Student: The target is a MarR family transcriptional regulator from Natronoarchaeaceae: MQDDRIALGLDLLRSLEHDELSVADAVDRLETVSTHPAVTREILDTAEKRGIIERKDGIIRPKHSEFVSYESQVVQKDGEFECQRCGAGLSTGHFIKYDAGELGPFGSSCIRKVTGRD

The starting nanobody, numbered sequentially along its chain, is: EVQLVESGGGVVQPGGSLRLSCAASGSIFNILLFAWYRQAPGKQRELVALIFSRGRTKSADSVKGRFTISRVNAKDTVYLQMNSLRPEDTALYYCYMYDSSGYELRDYWGQGTLVTVSS

Co-folded model of the target and the binder:
């Protein structure tokens, strides 16, 4: 059990800006936290139990508005990275600082998709 | 009922190649990923490779550069190309599918196909 993975996944879900998203789209974002289906399922189940999300008819509705502040929570680092969401090569990685830990690296378009900001 | 049917296992010499196939059928809704796992006698089942719905892949370190997972998006079929096989790759190889069905995330396992690598 990766307890820091669960906590990080809950932080991700608290920060989602989507009005709603499908379960498949929620899993897409959670796969940036963990690639293990049992872990992504546990994150969703825990989040629902704690009221972080509502789940109805295959639709996830975030219930928290702890949106990522790009000025204070996103760190850019130069280097050689692979995007945590899509696997593309990056010369600059974007990392999100949550209370539970750091998530990333992402390219500029994937960080927006993960957070629900476009 | 969803069924996963593996094929392509067999006996091969060290350095040889095999291609495993897994066909999914039944009441499939939205495949989130396919994977191959393996279990050698007396050992725990371990992940070999994953392929996500958008085509991103991940492989265990022990098989990187030797095994390639792939799928055809228009078909519910996943493949594992195994090259440069070693005796330690001997195992029962299981197909795994993770599927979204309304509220539920469901996983499915195949029966397994045996790969034996020996001279």
């Amino acid at each position: 059990m990766q307890d820091d993975r669960i906590a990080l996944g809950l932080d991700l879900l608290r920060s989602l800006e989507h009005d709603e998203l499908s379960v498949a789209d929620a899993v897409d974002r959670l796969e940036t936290v963990s690639t293990h289906p049992a872990v992504t399922r546990e994150i969703l189940d825990t989040a629902e139990k704690r009221g972080i999300i509502e789940r109805k008819d295959g639709i996830i509705r975030p219930k928290h508005s702890e949106f990522v502040s790009y000025e204070s929570q996103v760190v850019q680092k130069d280097g050689e990275f692979e995007c945590q969401r899509c696997g593309a090569g990056l010369s600059t990685g974007h990392f999100i600082k949550y209370d539970a830990g750091e998530l990333g690296p992402f390219g500029s378009s994937c960080i927006r998709k993960v957070t629900g900001r476009d | 009922e969803v069924q996963l049917v593996e094929s392509g296992g067999g006996v091969v010499q060290p350095g040889g190649s095999l291609r495993l196939s897994c066909a999914a059928s039944g009441s499939i809704f939205n495949i989130l990923l396919f994977a191959w796992y393996r279990q050698a006698p007396g050992k725990q089942r371990e992940l070999v490779a994953l392929i996500f719905s958008r085509g991103r892949t991940k492989s265990a370190d022990s098989v990187k550069g030797r095994f390639t997972i792939s799928r055809v998006n228009a078909k519910d079929t996943v493949y594992l190309q195994m090259n440069s096989l070693r005796p330690e790759d001997t195992a029962l190889y299981y197909c795994y599918m993770y599927d979204s069905s309304g509220y539920e995330l469901r996983d499915y396992w195949g029966q397994g196909t045996l790969v034996t690598v020996s001279s």

Tutor: All structures and outcomes here come from prediction, not from measurement.

Student: The binder's Tyr98, in CDR3, has no reliable contacts, as the starting design cannot be placed with confidence. Is a gain, loss or no change predicted from Tyr98 to Trp?

Tutor: Essentially no change. Trp98 lies against the target's Val27, Pro37 and Thr40, but the larger ring brings no clear advantage. The starting design remains the parent, the best so far.

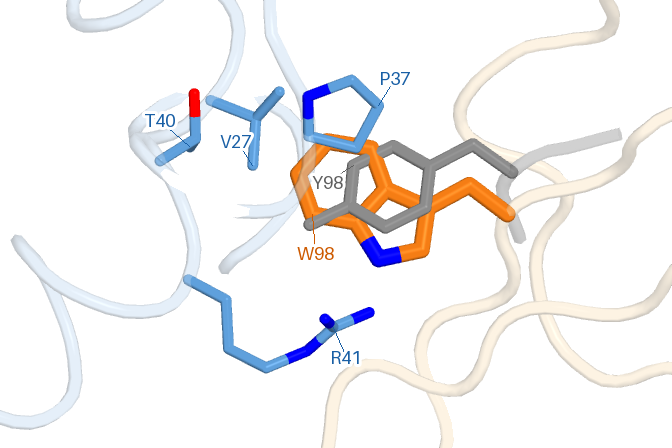
Tyr98 to Trp near target Val27, Pro37, Thr40 and Arg41, with the old side chain gray, the new orange and the target blue. These views use one predicted model apiece and draw its polar contacts as dashes; only those that persist from model to model count as bonds in the text.

Student: Leu105, also in CDR3, has no known partners either. Is the predicted effect of Leu105 to Ile positive, negative or null?

Tutor: Negative. The pose stays uncertain, so contacts cannot explain it.

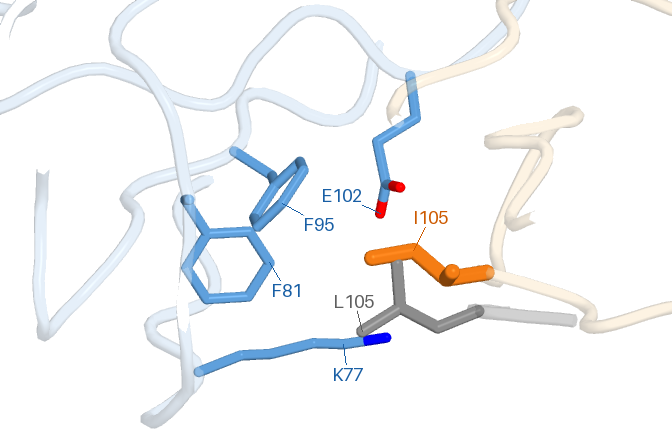
Leu105 to Ile, with the parent overlaid on the mutant's pose, near target Lys77, Phe81, Phe95 and Glu102.

Student: Tell me plainly whether Tyr96 to Val, at another unplaced CDR3 residue, helps or harms predicted binding.

Tutor: It harms. Valine gives up an aromatic ring, but no trustworthy pose shows whether that is why.

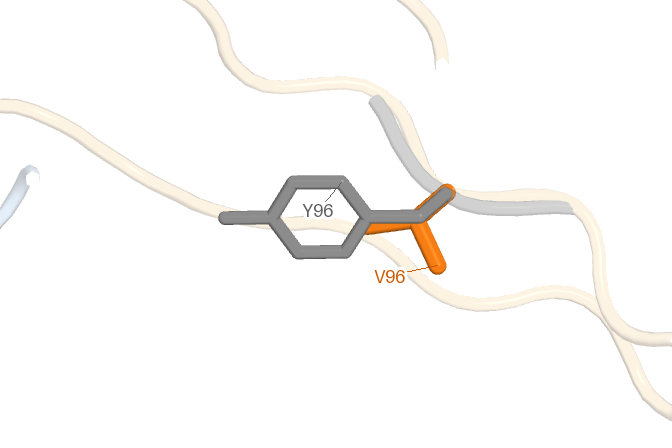
Tyr96 to Val, with the parent overlaid on the mutant's pose and no target residue close enough to draw.

Student: Should Leu105 to Met, back at that unplaced leucine, go into affinity maturation?

Tutor: No; it is predicted to undermine binding. The pose is again unresolved, but keeping the side chain hydrophobic evidently isn't enough.

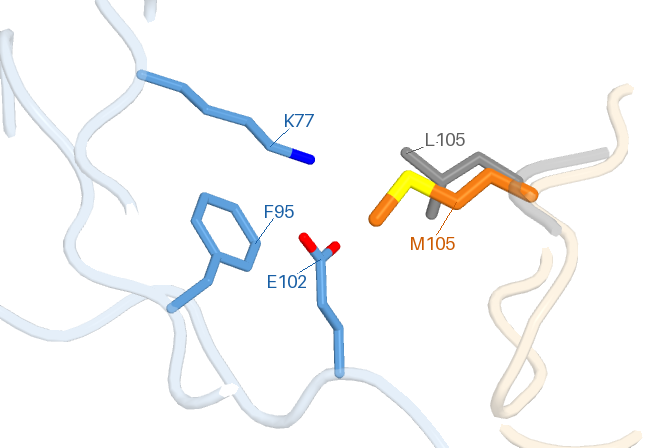
Leu105 to Met, with the parent overlaid on the mutant's pose, near target Lys77, Phe95 and Glu102.

Student: Phe52 in CDR2 has no established contacts. Does Phe52 to Asp give the target a stronger predicted partner than the parent?

Tutor: No, a weaker one. A ring becomes a small negative group, and the placement remains too doubtful to say more.

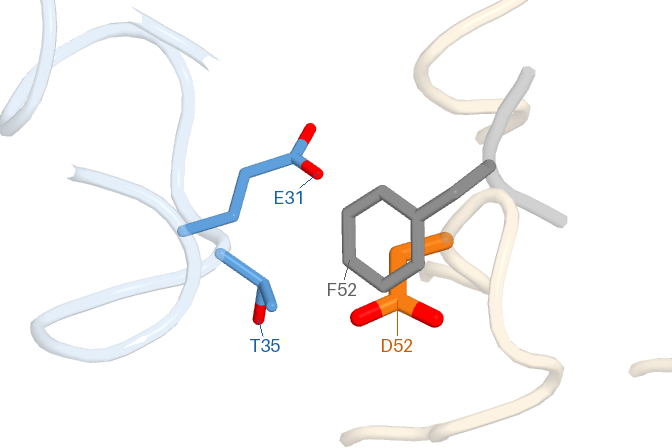
Phe52 to Asp near target Glu31 and Thr35.

Student: CDR3's Tyr103 also lacks defined partners. Is the Tyr103 to His mutant predicted to improve on the parent?

Tutor: No, it is a step backward, with no dependable structure to explain it.

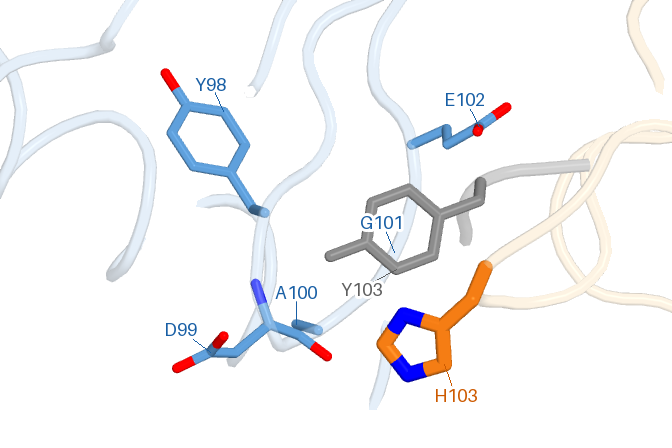
Tyr103 to His, with the parent overlaid on the mutant's pose, near target residues Tyr98 through Glu102.

Student: What Leu32 in CDR1 touches is unknown too. Is a gain, loss or no change expected from Leu32 to Phe?

Tutor: A loss. The bulkier mutant still finds no convincing pose.

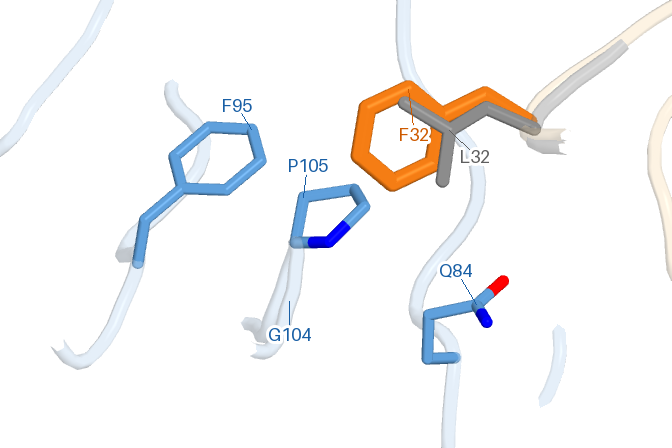
Leu32 to Phe, with the parent overlaid on the mutant's pose, near target Gln84, Phe95, Gly104 and Pro105.

Student: Gly102 in CDR3 is equally unplaced. Is the computed effect of Gly102 to Gln positive, negative or null?

Tutor: Negative. Losing glycine can restrict a loop's shape, though without a reliable pose that is a guess.

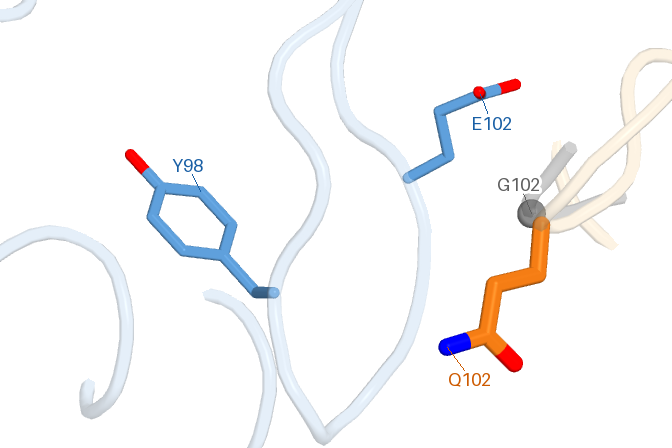
Gly102 to Gln, with the parent overlaid on the mutant's pose, near target Tyr98 and Glu102.

Student: Arg56 in CDR2 has no assigned contacts. Does Arg56 to Leu help or harm predicted binding?

Tutor: It helps, and this mutant becomes the parent. Leu56 rests against Cys86 in a target loop. A nonpolar side chain may suit that cysteine, and removing a positive charge near the target's Arg85 may also matter.

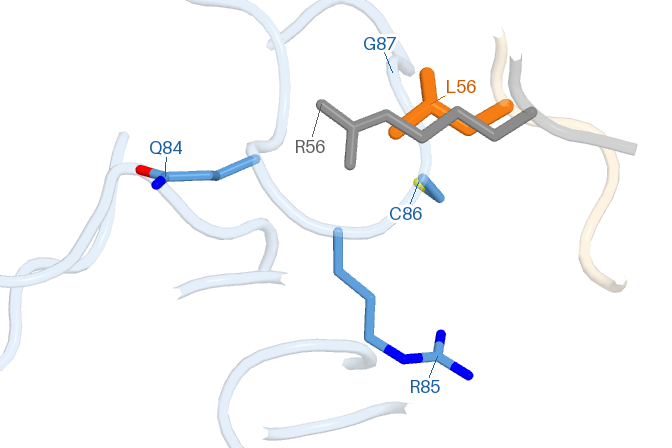
Arg56 to Leu near target Gln84, Arg85, Cys86 and Gly87.

Student: In this parent, CDR1's Leu33 only grazes the target's Glu31, Thr35 and Pro37. Should Leu33 to Met go into affinity maturation?

Tutor: Yes; it is predicted to boost binding greatly, so it joins Leu56 in the parent. Met33 packs against Pro37, and the binder's Tyr98 gains a hydrogen bond to the target's Thr40. The flexible, unbranched methionine probably fits the proline better, letting its neighbors settle.

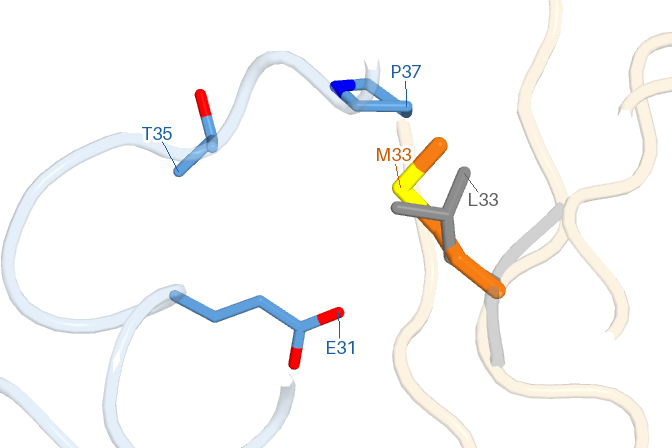
Leu33 to Met near target Glu31, Thr35 and Pro37.

Student: Lys58 in CDR2 leans on the target's Thr35. Does Lys58 to Thr make a stronger predicted partner?

Tutor: No, a much weaker one. Thr58 holds no steady contact, probably because it is too short. CDR3 changes too: its Gly102 gains a backbone hydrogen bond with the target's Gly58, while its Tyr103 loses contact with that glycine.

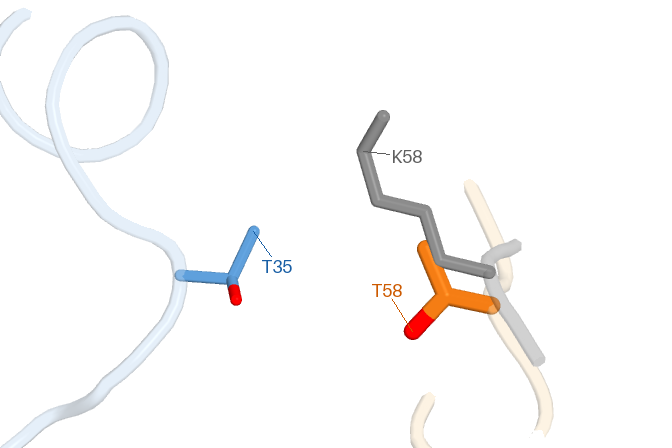
Lys58 to Thr near target Thr35.

Student: The binder's Leu105 now sits against the target's Val23, Val27 and Arg41. Is Leu105 to Asp predicted to improve on the parent?

Tutor: No, it is a large step backward, and the pose becomes uncertain. A charge beside two valines is probably costly, despite the nearby arginine. Since Ile and Met also fared worse in the starting design, leucine's shape may matter as well.

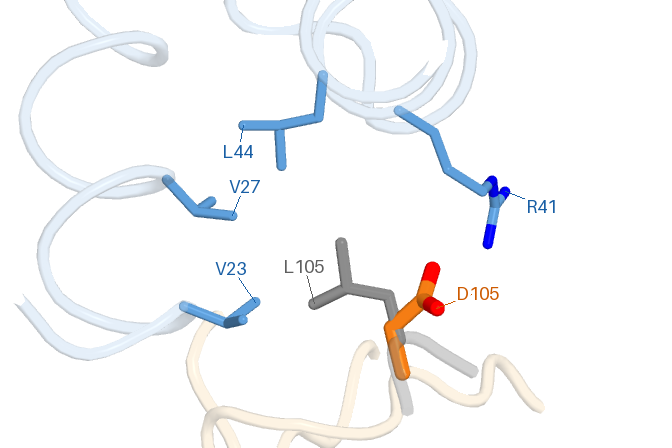
Leu105 to Asp, overlaid on the parent's pose, near target Val23, Val27, Arg41 and Leu44.

Student: The binder's Leu32 contacts Ala24 and Val27 on a target helix. Is a gain, loss or no change predicted from Leu32 to Arg?

Tutor: A large loss. Arg32 packs against Val27 and Glu31 and forms salt bridges with Asp28 and Glu31, and the Gly102 backbone bond to the target's Gly58 appears again. But the binder's Arg54 loses its salt bridge to Glu31 and its hydrogen bond to Arg85's backbone, and Tyr98 loses its bond to Thr40. The new arginine may compete with Arg54, and like Phe it may be too large here.

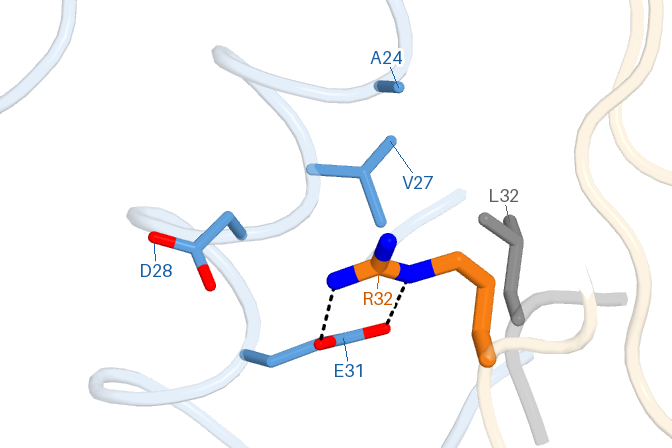
Leu32 to Arg near target Ala24, Val27, Asp28 and Glu31.

Student: Leu50 in CDR2 touches the target's Thr35. Is the predicted effect of Leu50 to Ser positive, negative or null?

Tutor: About null, so the parent stays. Ser50 makes no lasting contact, suggesting that the leucine contributes little.

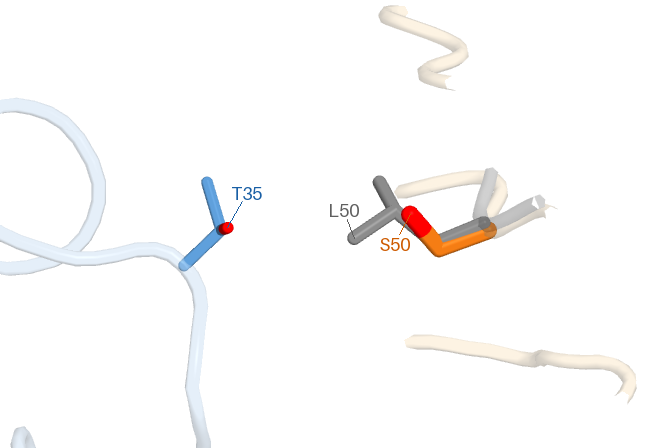
Leu50 to Ser near target Thr35.

Student: The binder's Tyr103 lies against Asp57 and Gly58 in a target loop. Does Tyr103 to Asp help or harm predicted binding?

Tutor: It helps, and the parent takes on this replacement. Asp103 packs against the target's Arg55 and Lys56, bonds to Arg55 through its own backbone, and hydrogen-bonds to the backbone of Asp57 and Gly58. A short carboxylate can accept bonds from a turn's backbone amides, which probably suits this spot better than a ring.

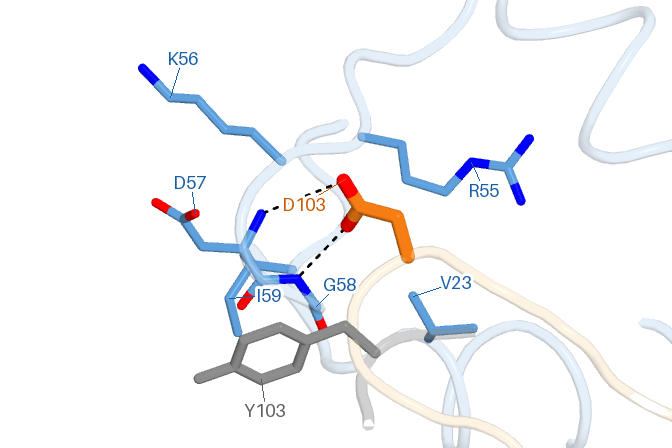
Tyr103 to Asp near target Val23 and residues Arg55 through Ile59.

Student: Asn30 in CDR1 just brushes the target's Ala24. Should Asn30 to Ser go into affinity maturation?

Tutor: It is optional; predicted binding seems unaffected, and the parent keeps Asn. Ser30 touches Ala24 just as lightly, so this position is probably peripheral.

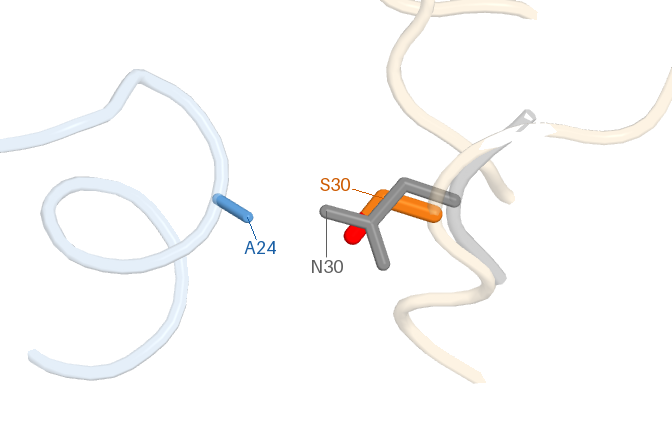
Asn30 to Ser near target Ala24.

Student: The binder's Asp103 holds the target stretch from Arg55 to Gly58. Does Asp103 to Glu make a stronger predicted partner?

Tutor: No, a weaker one. The hydrogen bonds disappear, and Glu103 sits close to the target's similarly charged Asp57. The extra methylene probably carries the carboxylate past the backbone it held.

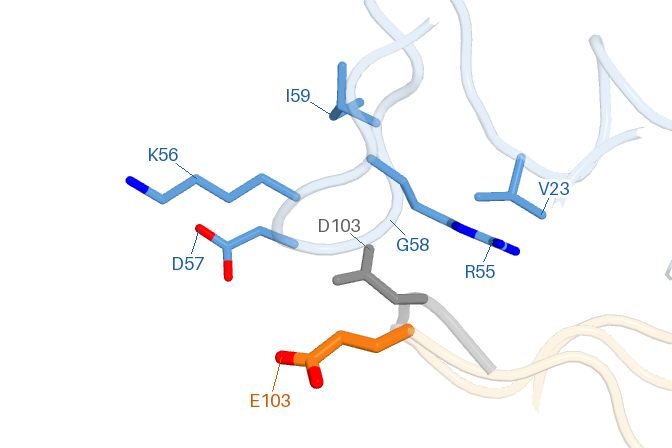
Asp103 to Glu near target Val23 and residues Arg55 through Ile59.

Student: Which design is best overall?

Tutor: The one combining Arg56 to Leu, Leu33 to Met and Tyr103 to Asp. It has a confident modelled interface and is predicted to bind far better than the start: EVQLVESGGGVVQPGGSLRLSCAASGSIFNILMFAWYRQAPGKQRELVALIFSRGLTKSADSVKGRFTISRVNAKDTVYLQMNSLRPEDTALYYCYMYDSSGDELRDYWGQGTLVTVSS

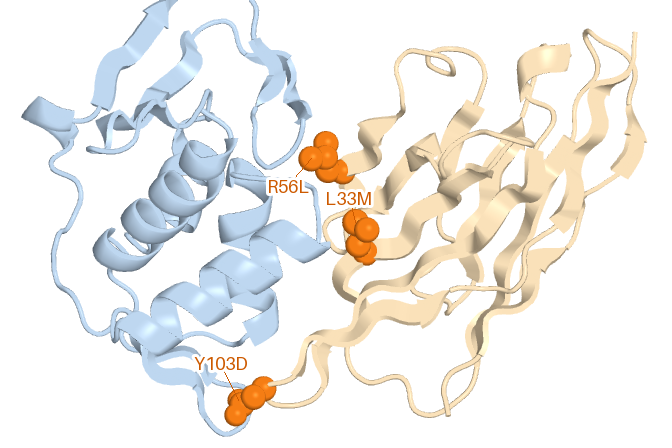
The final complex, target pale blue and binder pale orange, with side chains that differ from the start as orange spheres.

Student: What does this target want from a binder?

Tutor: The predictions favor nonpolar packing on its helices: the binder's Leu32 on Ala24 and Val27, Leu105 on Val23, Val27 and Arg41, and Met33, Tyr96 and Tyr98 on Pro37. The binder's Phe52 and long Lys58 cover Thr35. Leu is preferred to Arg at binder position 56, though its Cys86 contact is not evident in the final model.

Polar contacts surround this core. The binder's Tyr98 bonds to Thr40 and the Pro37 backbone, and its short Asp103 holds the turn at Asp57 and Gly58. Its Arg54 pairs with Asp28 and Glu31, and Asp107 with Arg41, though neither binder residue was varied.

Binder positions 30 and 50 tolerate serine. The predictions argue against charging or reshaping Leu32 and Leu105, shortening Lys58, swapping the rings at 52 and 96 for small side chains, replacing Gly102 with Gln, and lengthening Asp103.